# Side-chain changes at an antibody interface with Drosophila Aveugle

The binder, an antibody Fv, covered a mostly helical surface of the protein Aveugle from Drosophila melanogaster, where hydrophobic side chains lay among arginines and lysines. All structures and binding outcomes here came from computation, not experiment.

Target sequence: MGEETINSTQNKTRTKTTRPKAVYLWTVSDVLKWYRRHCGEYTQYEQLFAQHDITGRALLRITDSSLQRMGVTDNRDREAIWREIVKQRLKTDIMEIRDMERLNIY

Starting design: VH: EVQLVQSGAEVKKPGESLKISCKGSGYNFIIYAIGWVRQMPGKGLEWMGDIIPLGSMITYSEKFKVQVTISADKSISTAYLQWSSLKASDTAMYYCARGEFDEEDGDSIALYYWGQGTLVTVSS VL: DIVMTQTPLSLSVTPGQPASISCRSSQSLLDSYGNTKLHWYLQKPGQSPQLLIYKVSNRFSGVPDRFSGSGSGTDFTLKISRVEAEDVGVYYCSQNVRYPFTFGQGTKVEIK

Predicted structure:
Amino acid sequence: MGEETINSTQNKTRTKTTRPKAVYLWTVSDVLKWYRRHCGEYTQYEQLFAQHDITGRALLRITDSSLQRMGVTDNRDREAIWREIVKQRLKTDIMEIRDMERLNIY
Amino acid sequence: EVQLVQSGAEVKKPGESLKISCKGSGYNFIIYAIGWVRQMPGKGLEWMGDIIPLGSMITYSEKFKVQVTISADKSISTAYLQWSSLKASDTAMYYCARGEFDEEDGDSIALYYWGQGTLVTVSS
Amino acid sequence: DIVMTQTPLSLSVTPGQPASISCRSSQSLLDSYGNTKLHWYLQKPGQSPQLLIYKVSNRFSGVPDRFSGSGSGTDFTLKISRVEAEDVGVYYCSQNVRYPFTFGQGTKVEIK
């Protein structure tokens, strides 16, 4: 992202909120959209996330064993889905670290 | 300023191992992806894979997944590309590059900063 | 894999004249947030690649105004309004909407 043709007002307020909704605010519908985007090869498990009311808050707490108990019993499929969940948490952490760094400088 | 400095050129024989390095400076190393790009002599660019050091999250191109290992040492801000057994077909220029994250979706986007390249020559 | 196809593969331009490079992808590069993850790089002779344009039309820091990008979906264009001697090299389009990330074959631009 080049600066950043979008950014204009830095210190006081953001002039544009183009950032995706924080994961902890995601509804089940948001989680299903994320699932289709990142786990599209595993369409057979999508409905388990709806059936178990997996919100963003739940997504942040889900474990490998949680996925197994929900019905993702194939080890390879579960590992692939788990990897995408871990990746999404990592992105969230990175965004928070970058936000903290911006505040410290400015 | 952001800099990526790669290890020097290598001349190797088939079957030998090799680990080349990419040291990042001028930024918070652990929160940015480092990608590896191969350029065979006279050819175009091929993305090999990347790593986000913070979580040691590695993604490989399927073509390269069994051929190389990508890693990083966070304590010295260095990413690595490693072969256990080189082949003549591994002769190429190898670049590291830092991806920027997209604030809108958190995914890596364009490769904003590039190392100078490491020429690897594998010949019998 | 998303295949990126550039045309032409080679281009010889008189200094001061415009140049145009086409990049076509085998799938849409639009992501679910409305961003199109299509980028352009220049590799000058003997140098590393450098970013020119990201997300279709955004010039990277320090890139002159004579470079512009456009397009949508699967069809994209890089334009150089007046080619200068320093613009010689190989131009690559790339996508990072879906793994594996891929590059076009390159377009070699030379001065006549």

Binder residues are marked HC (heavy chain) or LC (light chain) and numbered sequentially along each chain; unmarked residues belong to the target. Initially, CDR-H2 lay against R83, V86, K87 and L90, and CDR-H1 against I94, I97, R98 and E101. Acidic CDR-H3 residues paired with R37, K91, R98 and R102, while CDR-L1 gathered around R37.

## 1. HC 99, 104 and 107

Three HC changes, G to S at position 99, E to D at 104 and D to S at 107, scored level with the starting design. HC S107 gave up salt bridges to R37 and K91, while HC D104 formed one with K16, possibly compensating. HC 99 had no lasting contact in either form.

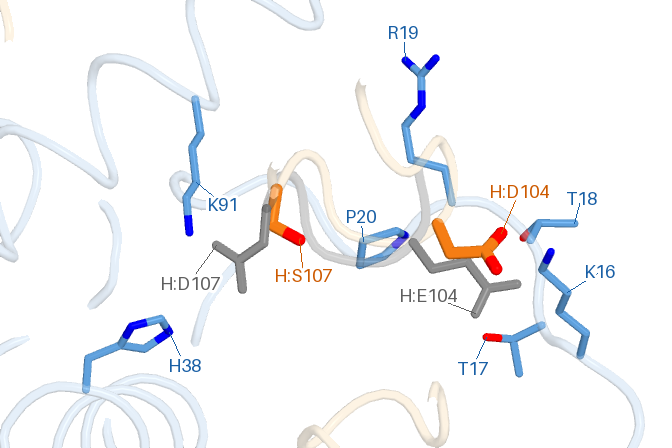
HC E to D at 104 and D to S at 107 are shown with K16, H38 and K91, with old side chains gray, new ones orange and target residues blue. Only one of the repeated predictions is pictured each time, with dashes for its possible hydrogen bonds; the text goes by what most predictions agree on, which may be fewer bonds.

## 2. HC 104 and LC 97

Pairing E to D at HC position 104 with V to T at LC position 97 left predicted stability essentially unchanged. HC 104 went from grazing the T18–P20 loop to a backbone hydrogen bond with T18, and LC 97 stayed unengaged. The starting design remained the current lead.

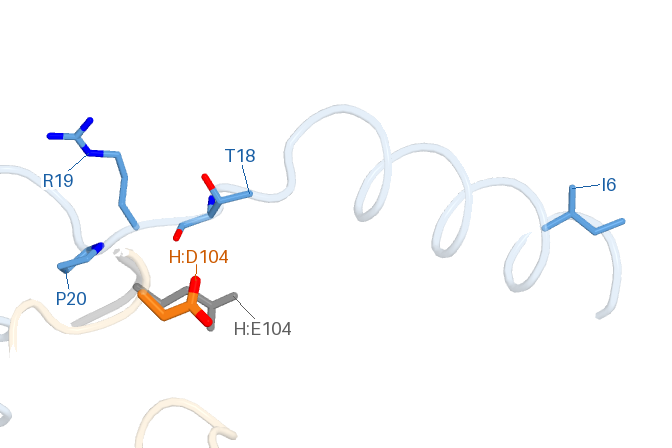
HC E to D at 104 is shown with T18, R19 and P20.

## 3. HC 31 and 57, LC 54

This variant combined I to V at HC position 31, M to L at HC 57 and Y to E at LC framework position 54, and was comparable by the score. In a shifted pose, HC V31 still met I94 and I97, while HC L57 kept R83, K87 and L90 but lost V86. Both conservative replacements appeared tolerated.

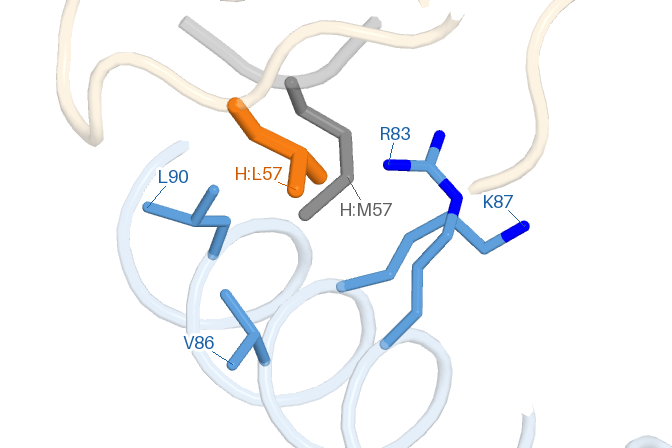
HC M to L at 57 is shown with R83, V86, K87 and L90.

## 4. HC 57 and 104, LC 97

M to F at HC position 57, E to D at HC 104 and V to T at LC 97 were predicted to stabilize the complex greatly, and all were carried forward. The latter two made no persistent contact and had been neutral in variant 2, pointing to HC F57. It touched the same residues as methionine (R83, V86, K87 and L90), so its rigid, broad ring probably covered that patch more effectively.

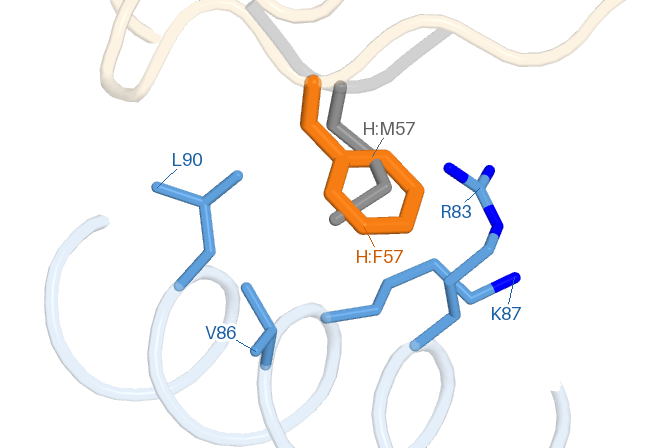
HC M to F at 57 appears with R83, V86, K87 and L90.

## 5. HC 57, 100 and 103

With F to Q at HC position 57 and E to Q at HC 100 and 103, the variant was far inferior to the current lead by the score. The pose moved, HC 57 lost its packing against R83, and HC 100 lost its salt bridge to R98. Both a polar amide on the hydrophobic patch and reduced negative charge could have contributed.

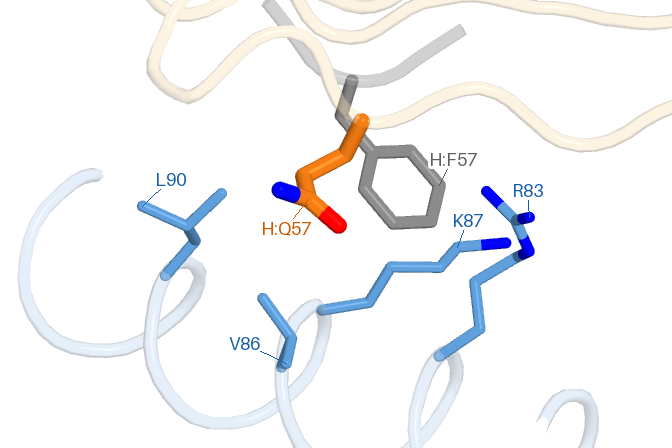
HC F to Q at 57 appears with R83, V86, K87 and L90.

## 6. HC 30 and 31, LC 31

The score hardly moved after I to G at HC position 30, I to S at HC 31 and D to Y at LC 31. As the binder shifted, HC 31 exchanged packing against I94, I97 and R98 for a backbone hydrogen bond to R98. LC Y31 lay against R37 without the former salt bridge, suggesting that neither original contact was essential.

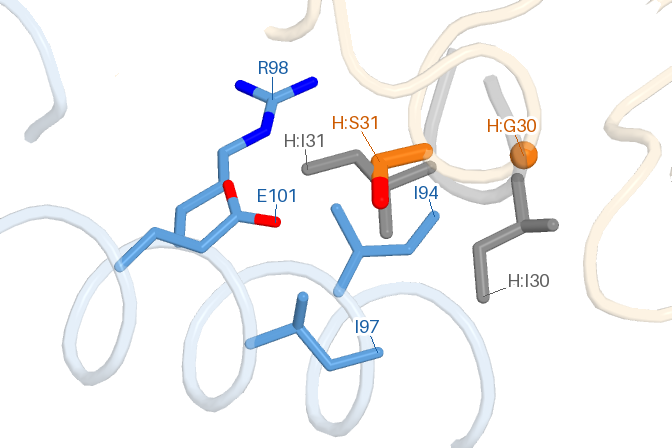
HC I to G at 30 and I to S at 31 appear with I94, I97 and R98.

## 7. HC 52 and LC 32

I to M at HC position 52 with S to N at LC 32 was predicted to destabilize the complex. HC 52 moved from L90 to I94, while LC 32 remained marginal. The altered pose lacked the salt bridge from HC D107 to K91, a possible cause.

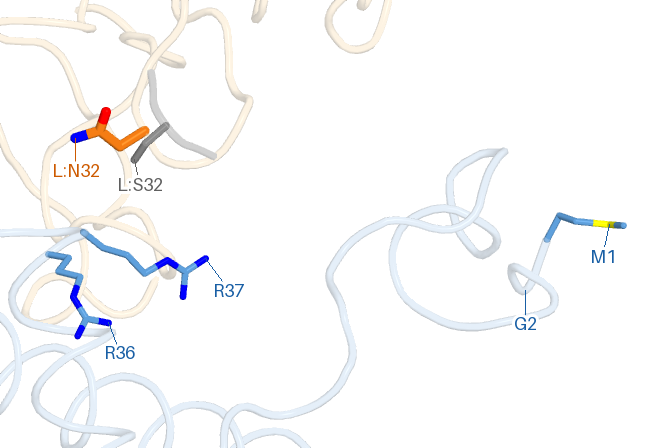
LC S to N at 32 is shown with R36 and R37.

## 8. LC 31 and 37

D to S at LC position 31 plus K to Y at LC 37 was slightly superior by the score and became the current lead. LC 31 lost its salt bridge but still rested against R37, and the tyrosine removed a positive charge near that arginine. The LC T97 backbone also gained a hydrogen bond to R37. Together, these effects may have outweighed the lost bridge.

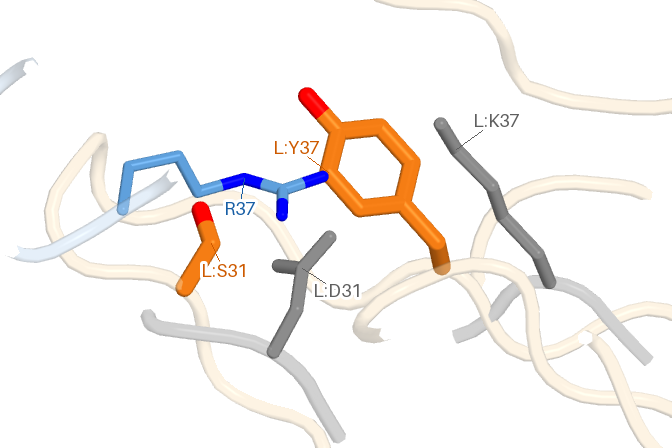
LC D to S at 31 and K to Y at 37 appear with target R37.

## 9. HC 107 and LC 96

A variant carrying D to S at HC position 107 and N to G at LC 96 was inferior by the score. Salt bridges from HC 107 to R37 and K91 gave way to a hydrogen bond with R37, whereas LC 96 lost only a glancing contact.

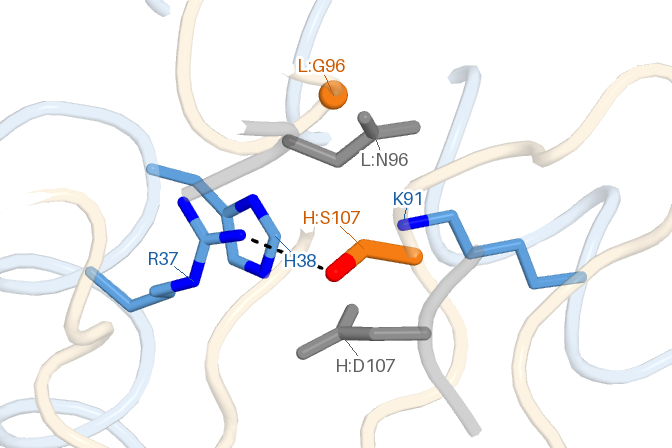
HC D to S at 107 and LC N to G at 96 appear with R37, H38 and K91.

## 10. HC 107

Alone, D to S at HC position 107 was also predicted to destabilize the complex. The same bridges disappeared, as did that between HC E103 and R102, although HC D105 picked up R37. A carboxylate between R37 and K91 therefore seemed valuable, though variant 1 had absorbed its loss in a different background.

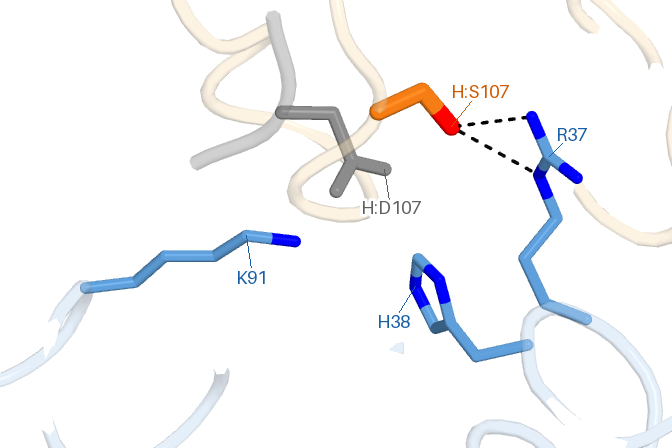
HC D to S at 107 is shown with R37, H38 and K91.

## 11. HC 104

A slight predicted stabilization followed D to S at HC position 104, and the change was kept. Aspartate had only brushed T18, R19 and P20, and serine likewise skimmed T18 and P20. The contacts did not explain the gain.

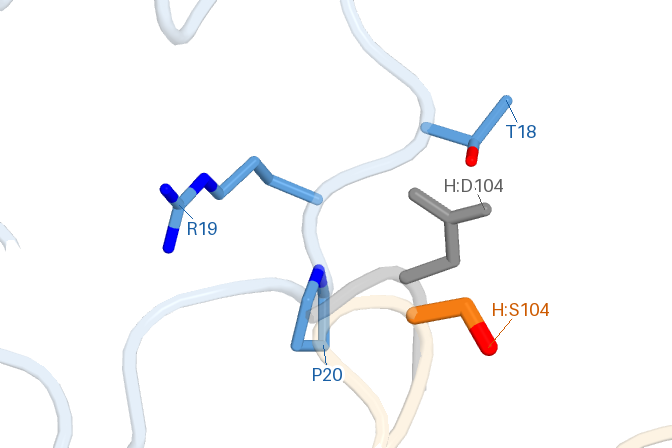
HC D to S at 104 appears with T18, R19 and P20.

## 12. HC 31 and LC 97

I to S at HC position 31 with T to L at LC 97 roughly matched the current lead and was not retained. HC 31 again traded hydrophobic packing for a backbone hydrogen bond to R98. LC L97 added packing against R37 and preserved its backbone bond there, which needed no polar side chain.

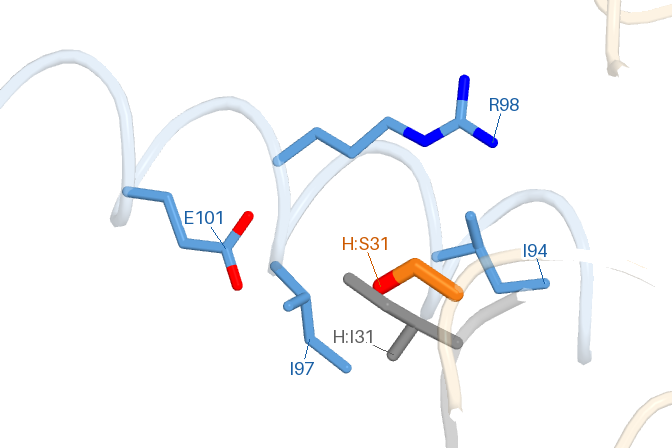
HC I to S at 31 is shown with I94, I97 and R98.

## 13. HC 104 and LC 37

Restoring two starting residues, through S to E at HC position 104 and Y to K at LC 37, made little difference to the score. In a shifted pose, HC E104 hydrogen-bonded to T17 and LC K37 made no stable contact. HC D107 lost R37 but kept K91, hinting that the latter bridge mattered more. The current lead stood.

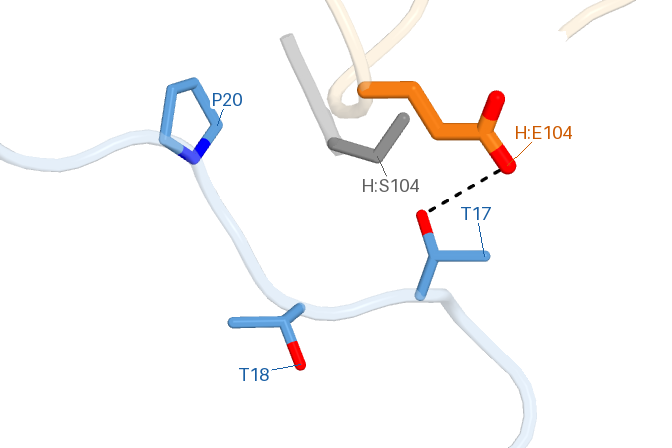
HC S to E at 104 appears with T17, T18 and P20.

## 14. HC 57 and LC 32

F to Y at HC position 57 and S to Y at LC 32 were together predicted to destabilize the complex severely. HC Y57 kept the ring's packing and added hydrogen bonds to R83, and LC Y32 pressed more closely against R37. However, the binder moved, separating HC F101 from K91, and HC D107 and LC S31 from R37. Added bulk at either site may have displaced it.

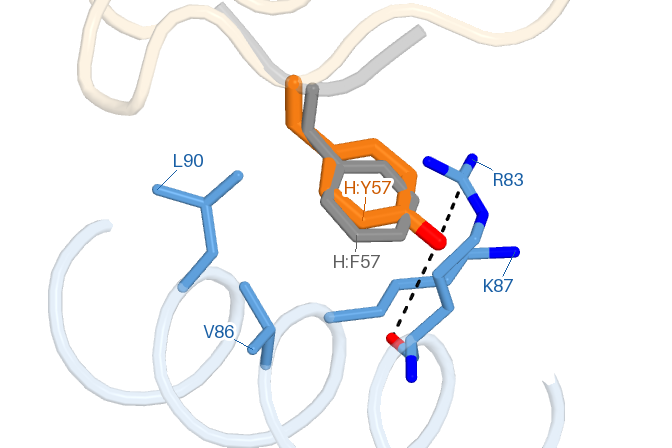
HC F to Y at 57 is shown with R83, V86, K87 and L90.

## 15. HC 28, 55 and 106

The HC changes N to R at position 28, G to L at 55 and G to Q at 106 proved far inferior by the score. Each gained local contacts: HC R28 a salt bridge to E101, HC L55 packing with L90, and HC Q106 packing with H38, K87, Q88 and K91. Yet the pose changed, HC D107 lost its salt bridges, and HC E103 lost R102. The glycines may have provided room or backbone flexibility.

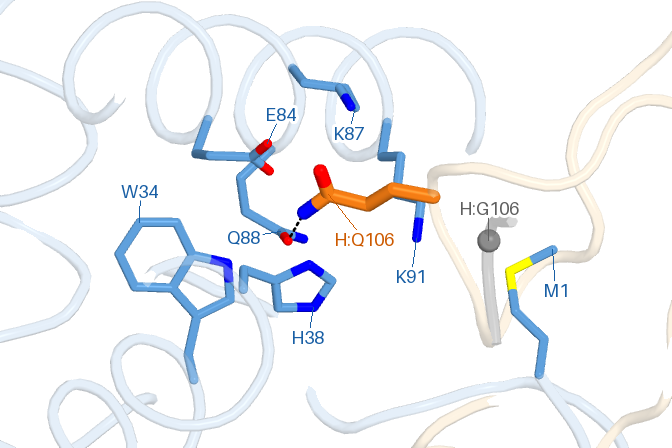
HC G to Q at 106 appears with H38, K87, Q88 and K91, with the old binder overlaid on the new pose.

## 16. HC 57, 59 and 101

A large predicted destabilization accompanied F to L at HC position 57, T to E at HC 59 and F to Y at HC 101. HC L57 no longer reached R83 or V86, and HC Y101 kept I94 but lost K91 and R98. HC E59 formed salt bridges with R83 and K87 but approached the like-charged E84. Reduced aromatic packing was a plausible cause, since leucine had only matched methionine in variant 3.

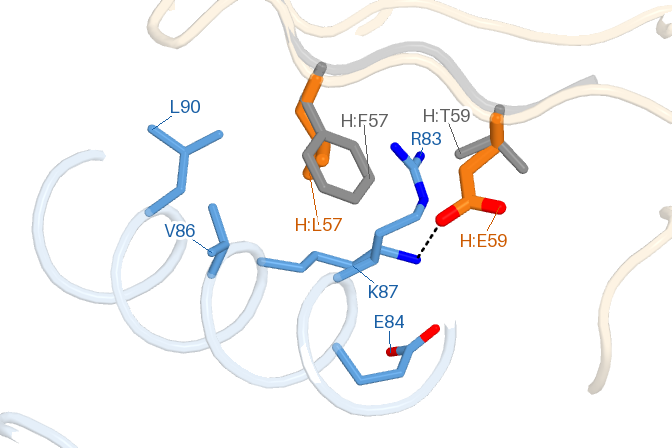
HC F to L at 57 and T to E at 59 appear with R83, E84, V86, K87 and L90.

## What the predictions favored

Variant 11 was the best design, far superior to the start by the score and with a confidently predicted interface. It carried M to F at HC position 57, E to S at HC 104, D to S at LC 31, K to Y at LC 37 and V to T at LC 97.

Final design: VH: EVQLVQSGAEVKKPGESLKISCKGSGYNFIIYAIGWVRQMPGKGLEWMGDIIPLGSFITYSEKFKVQVTISADKSISTAYLQWSSLKASDTAMYYCARGEFDESDGDSIALYYWGQGTLVTVSS VL: DIVMTQTPLSLSVTPGQPASISCRSSQSLLSSYGNTYLHWYLQKPGQSPQLLIYKVSNRFSGVPDRFSGSGSGTDFTLKISRVEAEDVGVYYCSQNTRYPFTFGQGTKVEIK

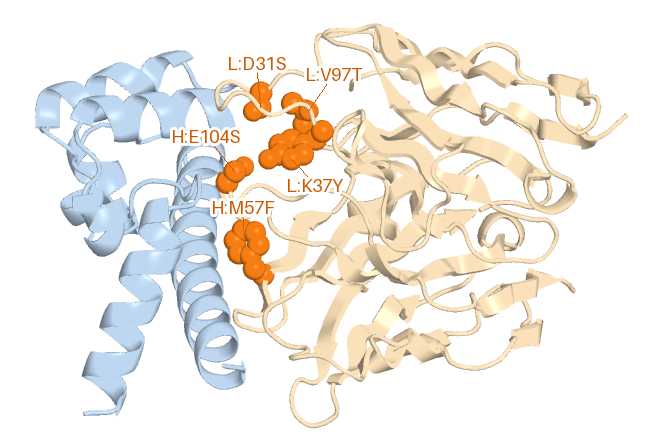
The final complex is shown with the target pale blue, the binder pale orange and side chains differing from the start as orange spheres.

The predictions most clearly favored phenylalanine at HC 57, against R83, V86, K87 and L90, and aspartate at HC 107, between R37 and K91. Hydrophobic HC I52, L54 and F101 covered L90 and I94, and acidic HC E103 paired with R19 and R102, although none was tested alone. Neutral LC residues around R37 and serine at HC 104 were mildly preferred, while HC 31 tolerated smaller side chains.

The predictions disfavored removing the charge at HC 107, along with combinations that replaced HC F57 or enlarged HC G55, HC G106 or LC S32. Extra local contacts did not improve modelled binding when the existing aromatic packing and salt bridges were disrupted.